# Varying a nanobody against a Eubacteriales glyoxalase-family protein

A surface that mixes charged and nonpolar groups poses a chemical problem: a binder must cover the nonpolar parts while compensating any charges it strips of water. The target here, a glyoxalase/bleomycin resistance protein/dioxygenase from Eubacteriales, presents such a surface on helices and an adjoining loop.

Target sequence: MIKGIHHISLKCHGGDELEKVRELYSGILGLEVKREWCDGVMFDAGNCLIEVFTNGEGIKTTGAVRHFAFAVDDVDTIIESVREAGYEVFKEPSDICIPSEPPLPARMAFFYGALGEEIELFCEK

Starting nanobody: QLQLVESGGGLVQAGGSMRLSCAASRNVKNWSMGWHRQAPGKQRELVAKIVGGYTKYADSVKGRFTISRDNTKNTVYLQMNSLKVEDTAVYYCAAASVASDEYYWGQGTQVTVSS

In silico complex, binder last:
């Protein structure tokens, strides 16, 4: 039986890119390091881990997996922290409603992370 | 536009302790703040940096130095314990937005460790 998502895995190119990842994920976003080893680290996002390996080629494009979303309690406060830190916000905080049954009203925003990854901040209302 | 003012330097005996402070002229809560040092005839080197809850230290100071910040005072601190003569240098406060390579620098404060 599937119990949930254990982790989402990213790759960066070497220790310099990992340093930028640590500054964003631990420094600005406040995620604790769950574990690390010679060429990787896992950040604790609560119900899921963000795994980053250092053996990537520095590719910063997206594929079929477009983004991942952090569940947050205050989108606007986090976006201002991210912007002040110099990261690009490409979708400003806004209210949306997913047209499901029942409808899901939410507030969201998007920014590009340290590796160019698309990161959503998502708050259900 | 951002000004950084260091304080707390001076003369200290080897094995002693000293605390440096750096006050920023405006809110730098989500910036990289840190300390670099330059000994005579040497290049400036990173000593410690703090970004939110993330800290990084030069190997030569790990276990002896602690960086911290008080965002309500826009101030970053360097607690230096077990000081050695080789820690003698001008210590500079540095700040940058996290994604930027451009630093703002303080004027520096002299730390002299005597044997």
């Amino acid at each position: 039986m599937i119990k949930g998502i254990h982790h989402i895995s990213l790759k960066c190119h070497g220790g310099d890119e990992l340093e930028k990842v640590r500054e964003l994920y631990s420094g600005i976003l406040g995620l604790e390091v769950k574990r690390e080893w010679c060429d990787g680290v896992m950040f604790d996002a609560g119900n899921c881990l963000i795994e980053v390996f250092t053996n990537g080629e520095g590719i910063k494009t997206t594929g079929a997996v477009r983004h991942f979303a952090f569940a947050v309690d205050d989108v606007d406060t986090i976006i201002e922290s991210v912007r002040e830190a110099g990261y690009e916000v490409f979708k400003e905080p806004s209210d949306i409603c997913i047209p499901s049954e029942p409808p899901l009203p939410a507030r969201m925003a998007f920014f590009y992370g340290a590796l160019g990854e698309e990161i959503e901040l998502f708050c259900e209302k | 536009q951002l000004q950084l003012v260091e304080s707390g330097g001076g003369l200290v005996q080897a094995g002693g302790s000293m605390r440096l402070s750096c006050a920023a002229s405006r809110n730098v809560k989500n910036w990289s703040m840190g300390w670099h040092r330059q000994a005579p005839g040497k290049q400036r080197e990173l000593v410690a940096k703090i970004v939110g809850g993330y800290t990084k230290y030069a190997d030569s100071v790990k276990g002896r130095f602690t960086i911290s910040r008080d965002n309500t005072k826009n101030t970053v601190y360097l607690q230096m314990n077990s000081l050695k003569v080789e820690d003698t240098a001008v210590y500079y406060c540095a700040a940058a937005s996290v994604a930027s390579d451009e630093y703002y620098w303080g004027q520096g404060t002299q730390v002299t460790v005597s044997s």

All structures and changes in binding described here are computed, and none is measured. Residues are numbered sequentially along each chain, without an antibody numbering scheme. Each substitution is made in the binder and judged against the best design so far.

1. S32Y replaces a CDR1 serine that has no steady contact with the target. The variant is a better predicted binder, and Y32 is carried forward. The tyrosine only grazes target E23, so the benefit may be indirect. Among other shifts, binder N30 reaches target I28 and binder G53 gains a backbone hydrogen bond to target G27, while binder A99 loses its bond to target A85.

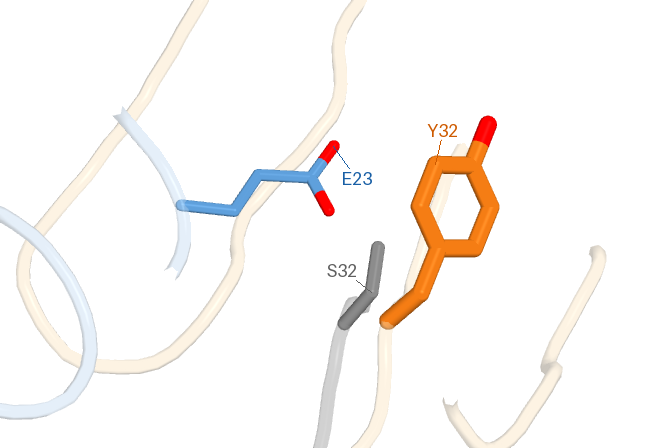
S32Y beside target E23, with the old side chain gray, the new one orange and the target's residues blue. These views use one predicted model apiece and draw its polar contacts as dashes; the text follows the consensus of the predictions, so the two can differ.

2. N27D changes another CDR1 residue with no lasting target contact. Predicted affinity falls sharply, and the model cannot place the binder with confidence. The added negative charge may be unwelcome near an acidic surface, but the contacts do not establish a cause.

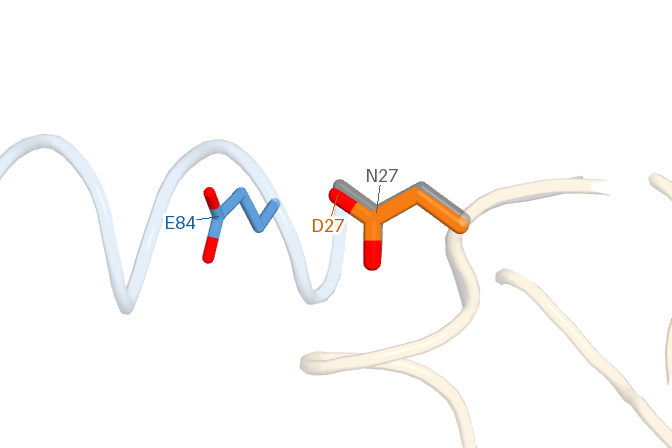
N27D laid onto the earlier design's pose, with target E84.

3. Y54Q replaces a CDR2 tyrosine that hydrogen-bonds to target E19 and lies against R22, E23 and S26. By the model, the variant is far less likely to bind. No reliable arrangement of the complex emerges. Glutamine can form hydrogen bonds, but probably cannot cover the helix as a flat, rigid ring does.

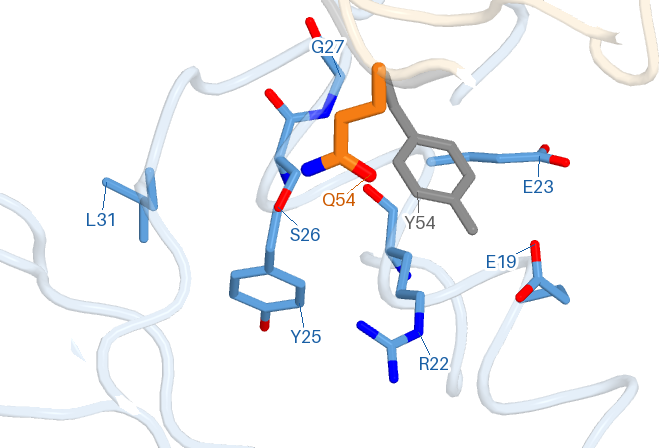
Y54Q superimposed on the earlier pose, with target residues including E19, R22, E23 and S26.

4. A99S adds a hydroxyl to a CDR3 alanine that brushes target G86. The variant underperforms badly in silico. Its position on the target is uncertain, and the alanine's faint contact does not explain so large a loss in this background.

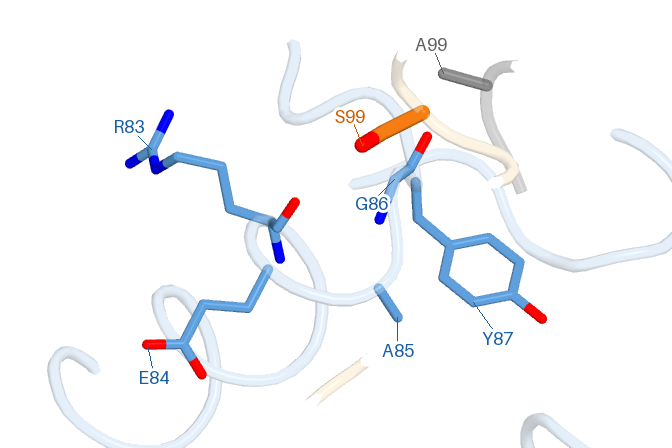
A99S laid onto the earlier pose, beside target R83 through Y87.

5. S97K lengthens a CDR3 residue in marginal contact with target A85 and G86. Predicted affinity rises, and K97 is kept. The lysine rests against target G86, while binder V98 gains contacts with target E23 and I28 and a hydrogen bond from its backbone to target K20. Better seating of CDR3 plausibly outweighs the contacts lost by binder N30, W31 and G53.

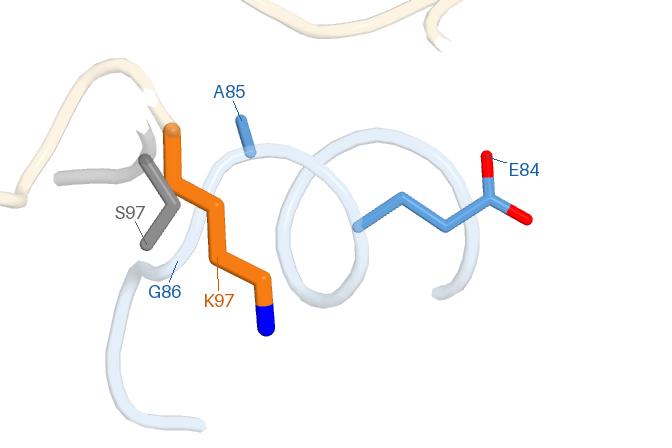
S97K with target E84, A85 and G86.

6. Y54F removes the hydroxyl through which the tyrosine bonds to target E19. The result is a poorer predicted binder. The ring still covers target E19, R22 and E23, but the hydrogen bond and the S26 contact are gone, as is the bond from binder V98 to target K20. Together with the larger loss for glutamine, this suggests that both ring and hydroxyl contribute.

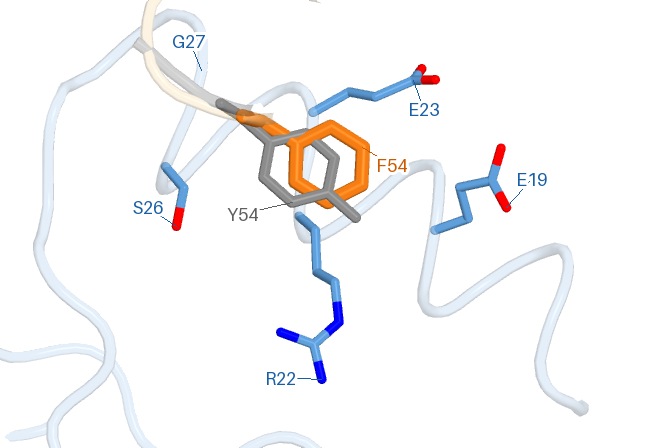
Y54F with target E19, R22, E23, S26 and G27.

7. K49A truncates a CDR2 lysine that forms salt bridges with target E19 and E23. The substitution is predicted to be severely damaging. Alanine makes no steady contact, and the likely cost is the loss of a positive charge that served two glutamates one helical turn apart.

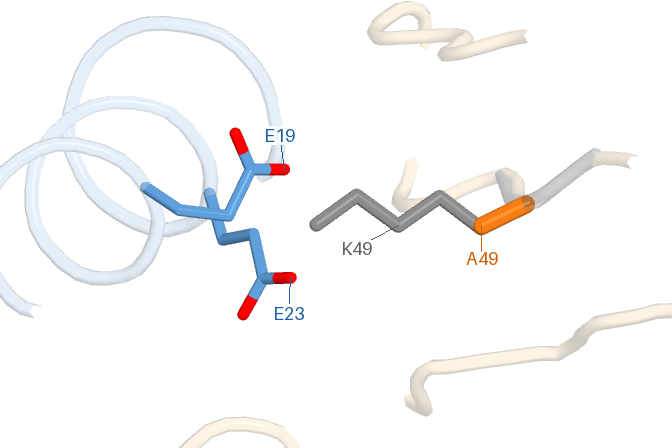
K49A with target E19 and E23.

8. G52Y places a ring on a CDR2 glycine that just reaches target G27. Predicted affinity falls steeply. The tyrosine does lie against target G27 and I28, so added contact alone is no guarantee of improvement. Its broad, rigid ring may be hard to accommodate here.

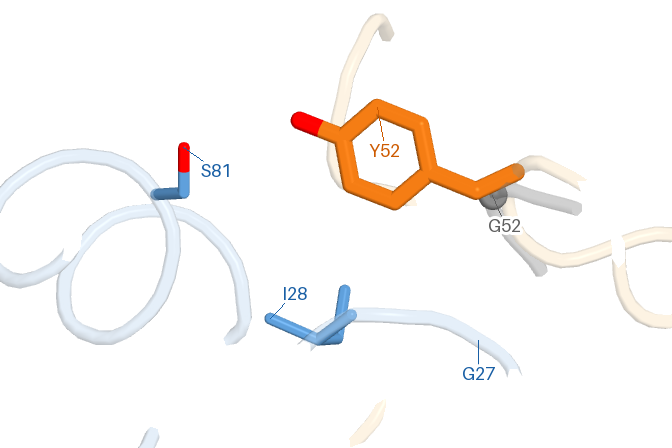
G52Y with target G27, I28 and S81.

9. A96R replaces a CDR3 alanine that makes no consistent target contact. The variant outperforms in silico and becomes the best design so far. Arginine forms a salt bridge with target E23, which apparently outweighs its closeness to the like charge of target K20. That lysine now bonds to the backbone of binder S100 instead of V98.

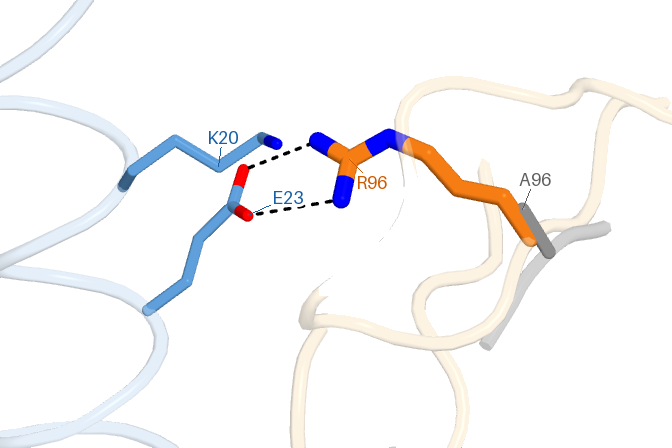
A96R with target K20 and E23.

10. A99S is tried again, now alongside K97 and R96. Here the alanine shares a backbone hydrogen bond with target A85 and sits against G86 and Y87. The substitution is predicted to be tolerated, with no clear gain, so A99 stays. Serine preserves these contacts and adds a hydrogen bond to the backbone of target G86. The contrast with trial 4 suggests that a better anchored loop can absorb a change that was previously disruptive.

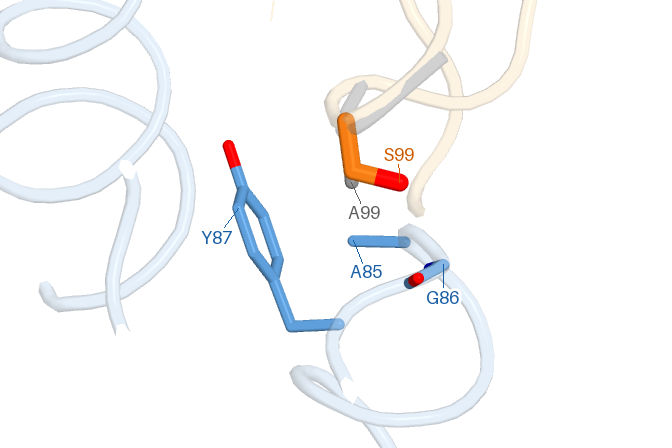
A99S with target A85, G86 and Y87.

11. Y32H exchanges the tyrosine that skims target E23 for a smaller ring. The variant is less likely to bind, by the model. Histidine actually gains a hydrogen bond to E23, so the contacts do not account for the decline. The bond may simply fail to repay the cost of removing water from its partners.

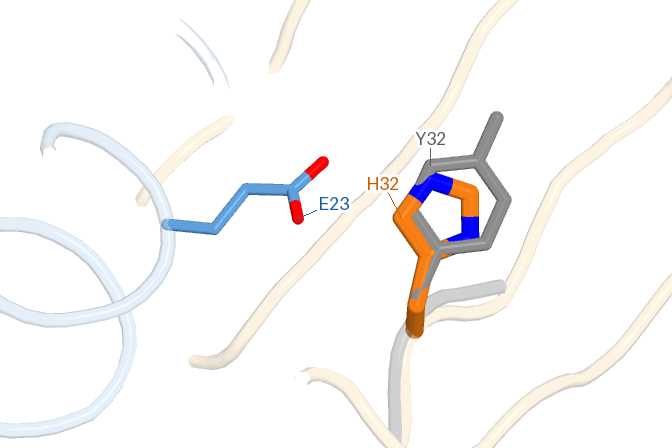
Y32H with target E23.

12. S100Q alters the CDR3 serine whose backbone hydrogen-bonds to target K20. Predicted affinity is essentially unchanged, and S100 remains. Glutamine keeps the same bond, presumably because a main-chain interaction depends little on the side chain.

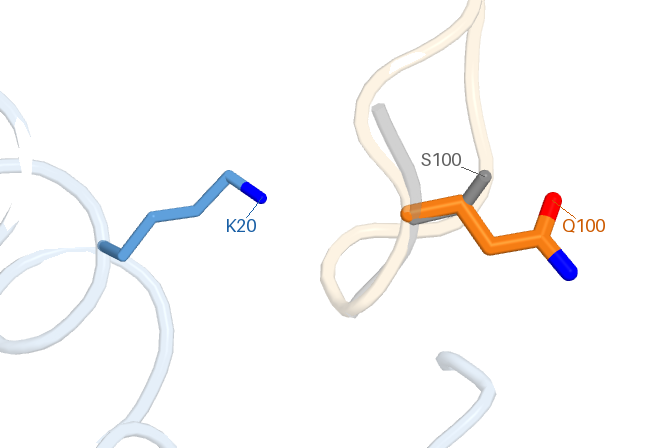
S100Q with target K20.

13. R96Y replaces the arginine that pairs with target E23 and lies near K20. The variant is a much poorer predicted binder. Tyrosine hardly reaches E23, and the nanobody shifts: binder N30 leaves target S81 and E84 for G27 and I28, while binder R26 pairs with target E84. Losing the salt bridge while adding a bulky ring probably unsettles the earlier orientation.

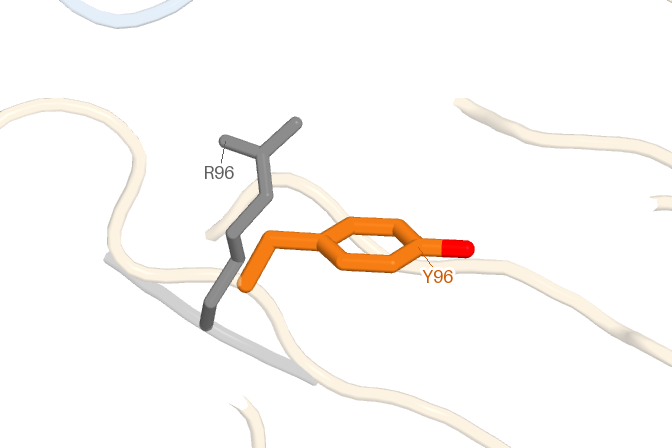
R96Y, with the old binder laid onto the new pose.

14. K97L makes the residue resting on target G86 nonpolar. The two designs perform about equally in silico, and K97 is retained. Leucine contacts target A85 and G86, suggesting that lysine's advantage over serine comes from its hydrocarbon portion more than its charge.

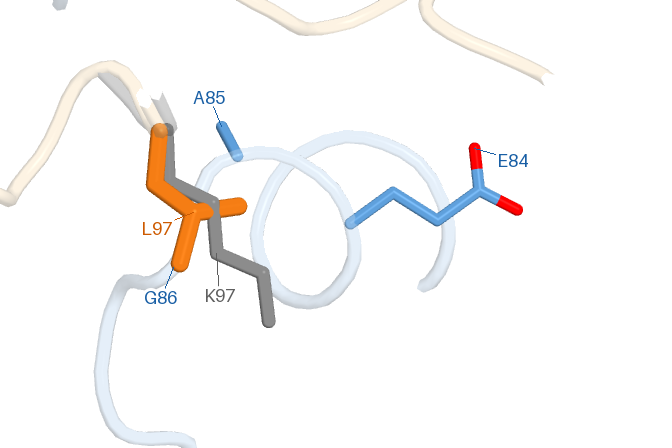
K97L with target E84, A85 and G86.

15. V98I adds one carbon to a valine that nestles among target E23, I28, A85 and Y87 and shares a backbone hydrogen bond with A85. Predicted affinity falls. Isoleucine keeps all these interactions, and binder N30 gains contact with target I28. The contacts offer no clear explanation, although the space may fit valine more comfortably.

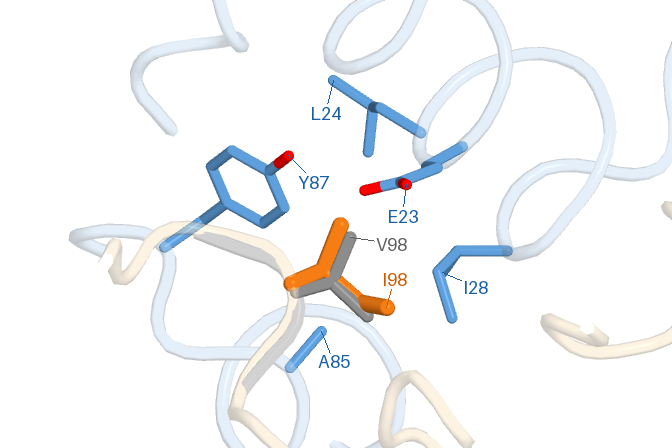
V98I with target E23, L24, I28, A85 and Y87.

16. G52S gives a small polar side chain to the glycine at the edge of target G27. By the model, the variant is about as likely to bind, and it is not carried forward. Serine makes fuller contact with G27, and its acceptance suggests that glycine's special flexibility is not required.

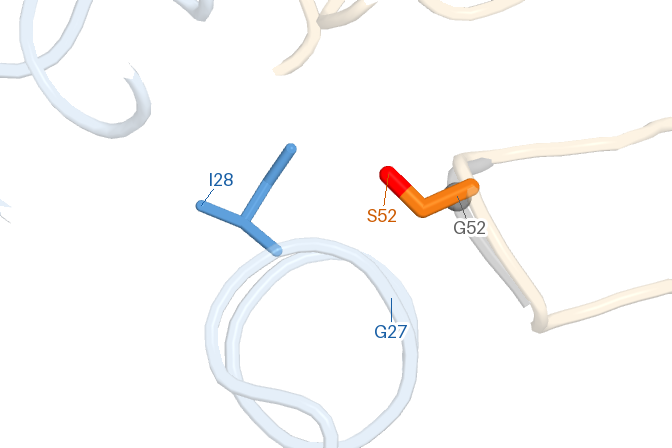
G52S with target G27 and I28.

17. G52K puts a long, charged side chain on the same glycine, which lightly contacts target G27. The substitution is predicted to be neutral, so G52 stays. Lysine reaches target G27 and I28, as tyrosine did, but its flexible chain can probably adapt where a ring cannot.

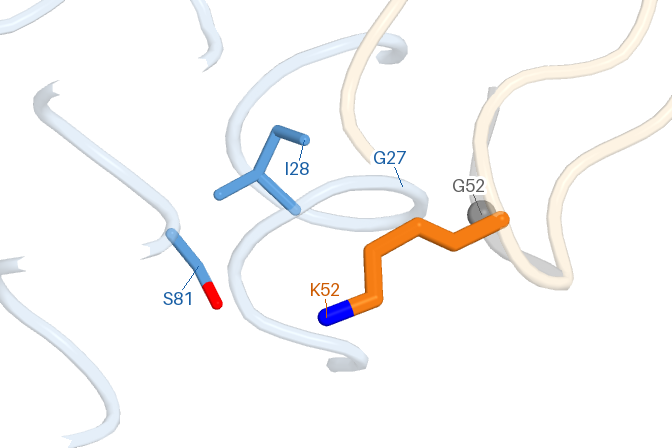
G52K with target G27, I28 and S81.

The best design overall carries S32Y, A96R and S97K. It is a far better predicted binder than the starting nanobody, and its interface is modelled with confidence.

Final sequence: QLQLVESGGGLVQAGGSMRLSCAASRNVKNWYMGWHRQAPGKQRELVAKIVGGYTKYADSVKGRFTISRDNTKNTVYLQMNSLKVEDTAVYYCAARKVASDEYYWGQGTQVTVSS

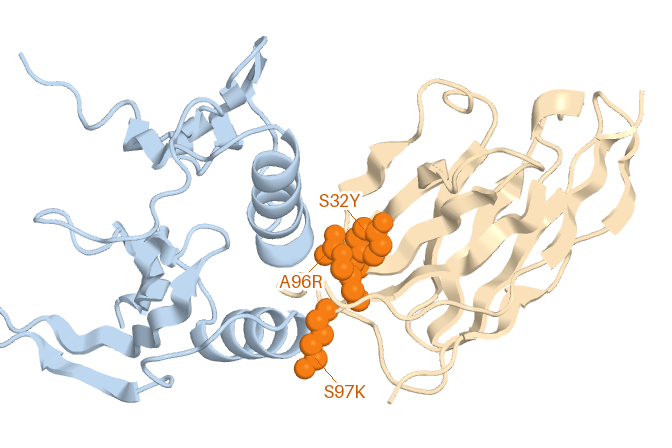
The final complex, with the target pale blue, the binder pale orange and the side chains that differ from the start as orange spheres.

The predictions favor positive charge facing target E19 and E23, supplied by binder K49 and R96, and a tyrosine at binder position 54 that offers both ring and hydroxyl. In CDR3, they favor valine at 98 against target I28, A85 and Y87, and a side chain with hydrocarbon reach, lysine or leucine, at 97. Tyrosine is preferred at binder position 32, though the reason is unclear. Binder N30, K56 and D101 engage target E84, E19 and K20 respectively in the final model, but their importance is untested.

Binder positions 99 and 100 hydrogen-bond through the backbone and accept the polar substitutions tried once R96 and K97 are present. The changes to avoid, according to the predictions, are removing the charge at binder position 49 or 96, trimming Y54, enlarging V98, and placing aspartate at 27 or tyrosine at 52.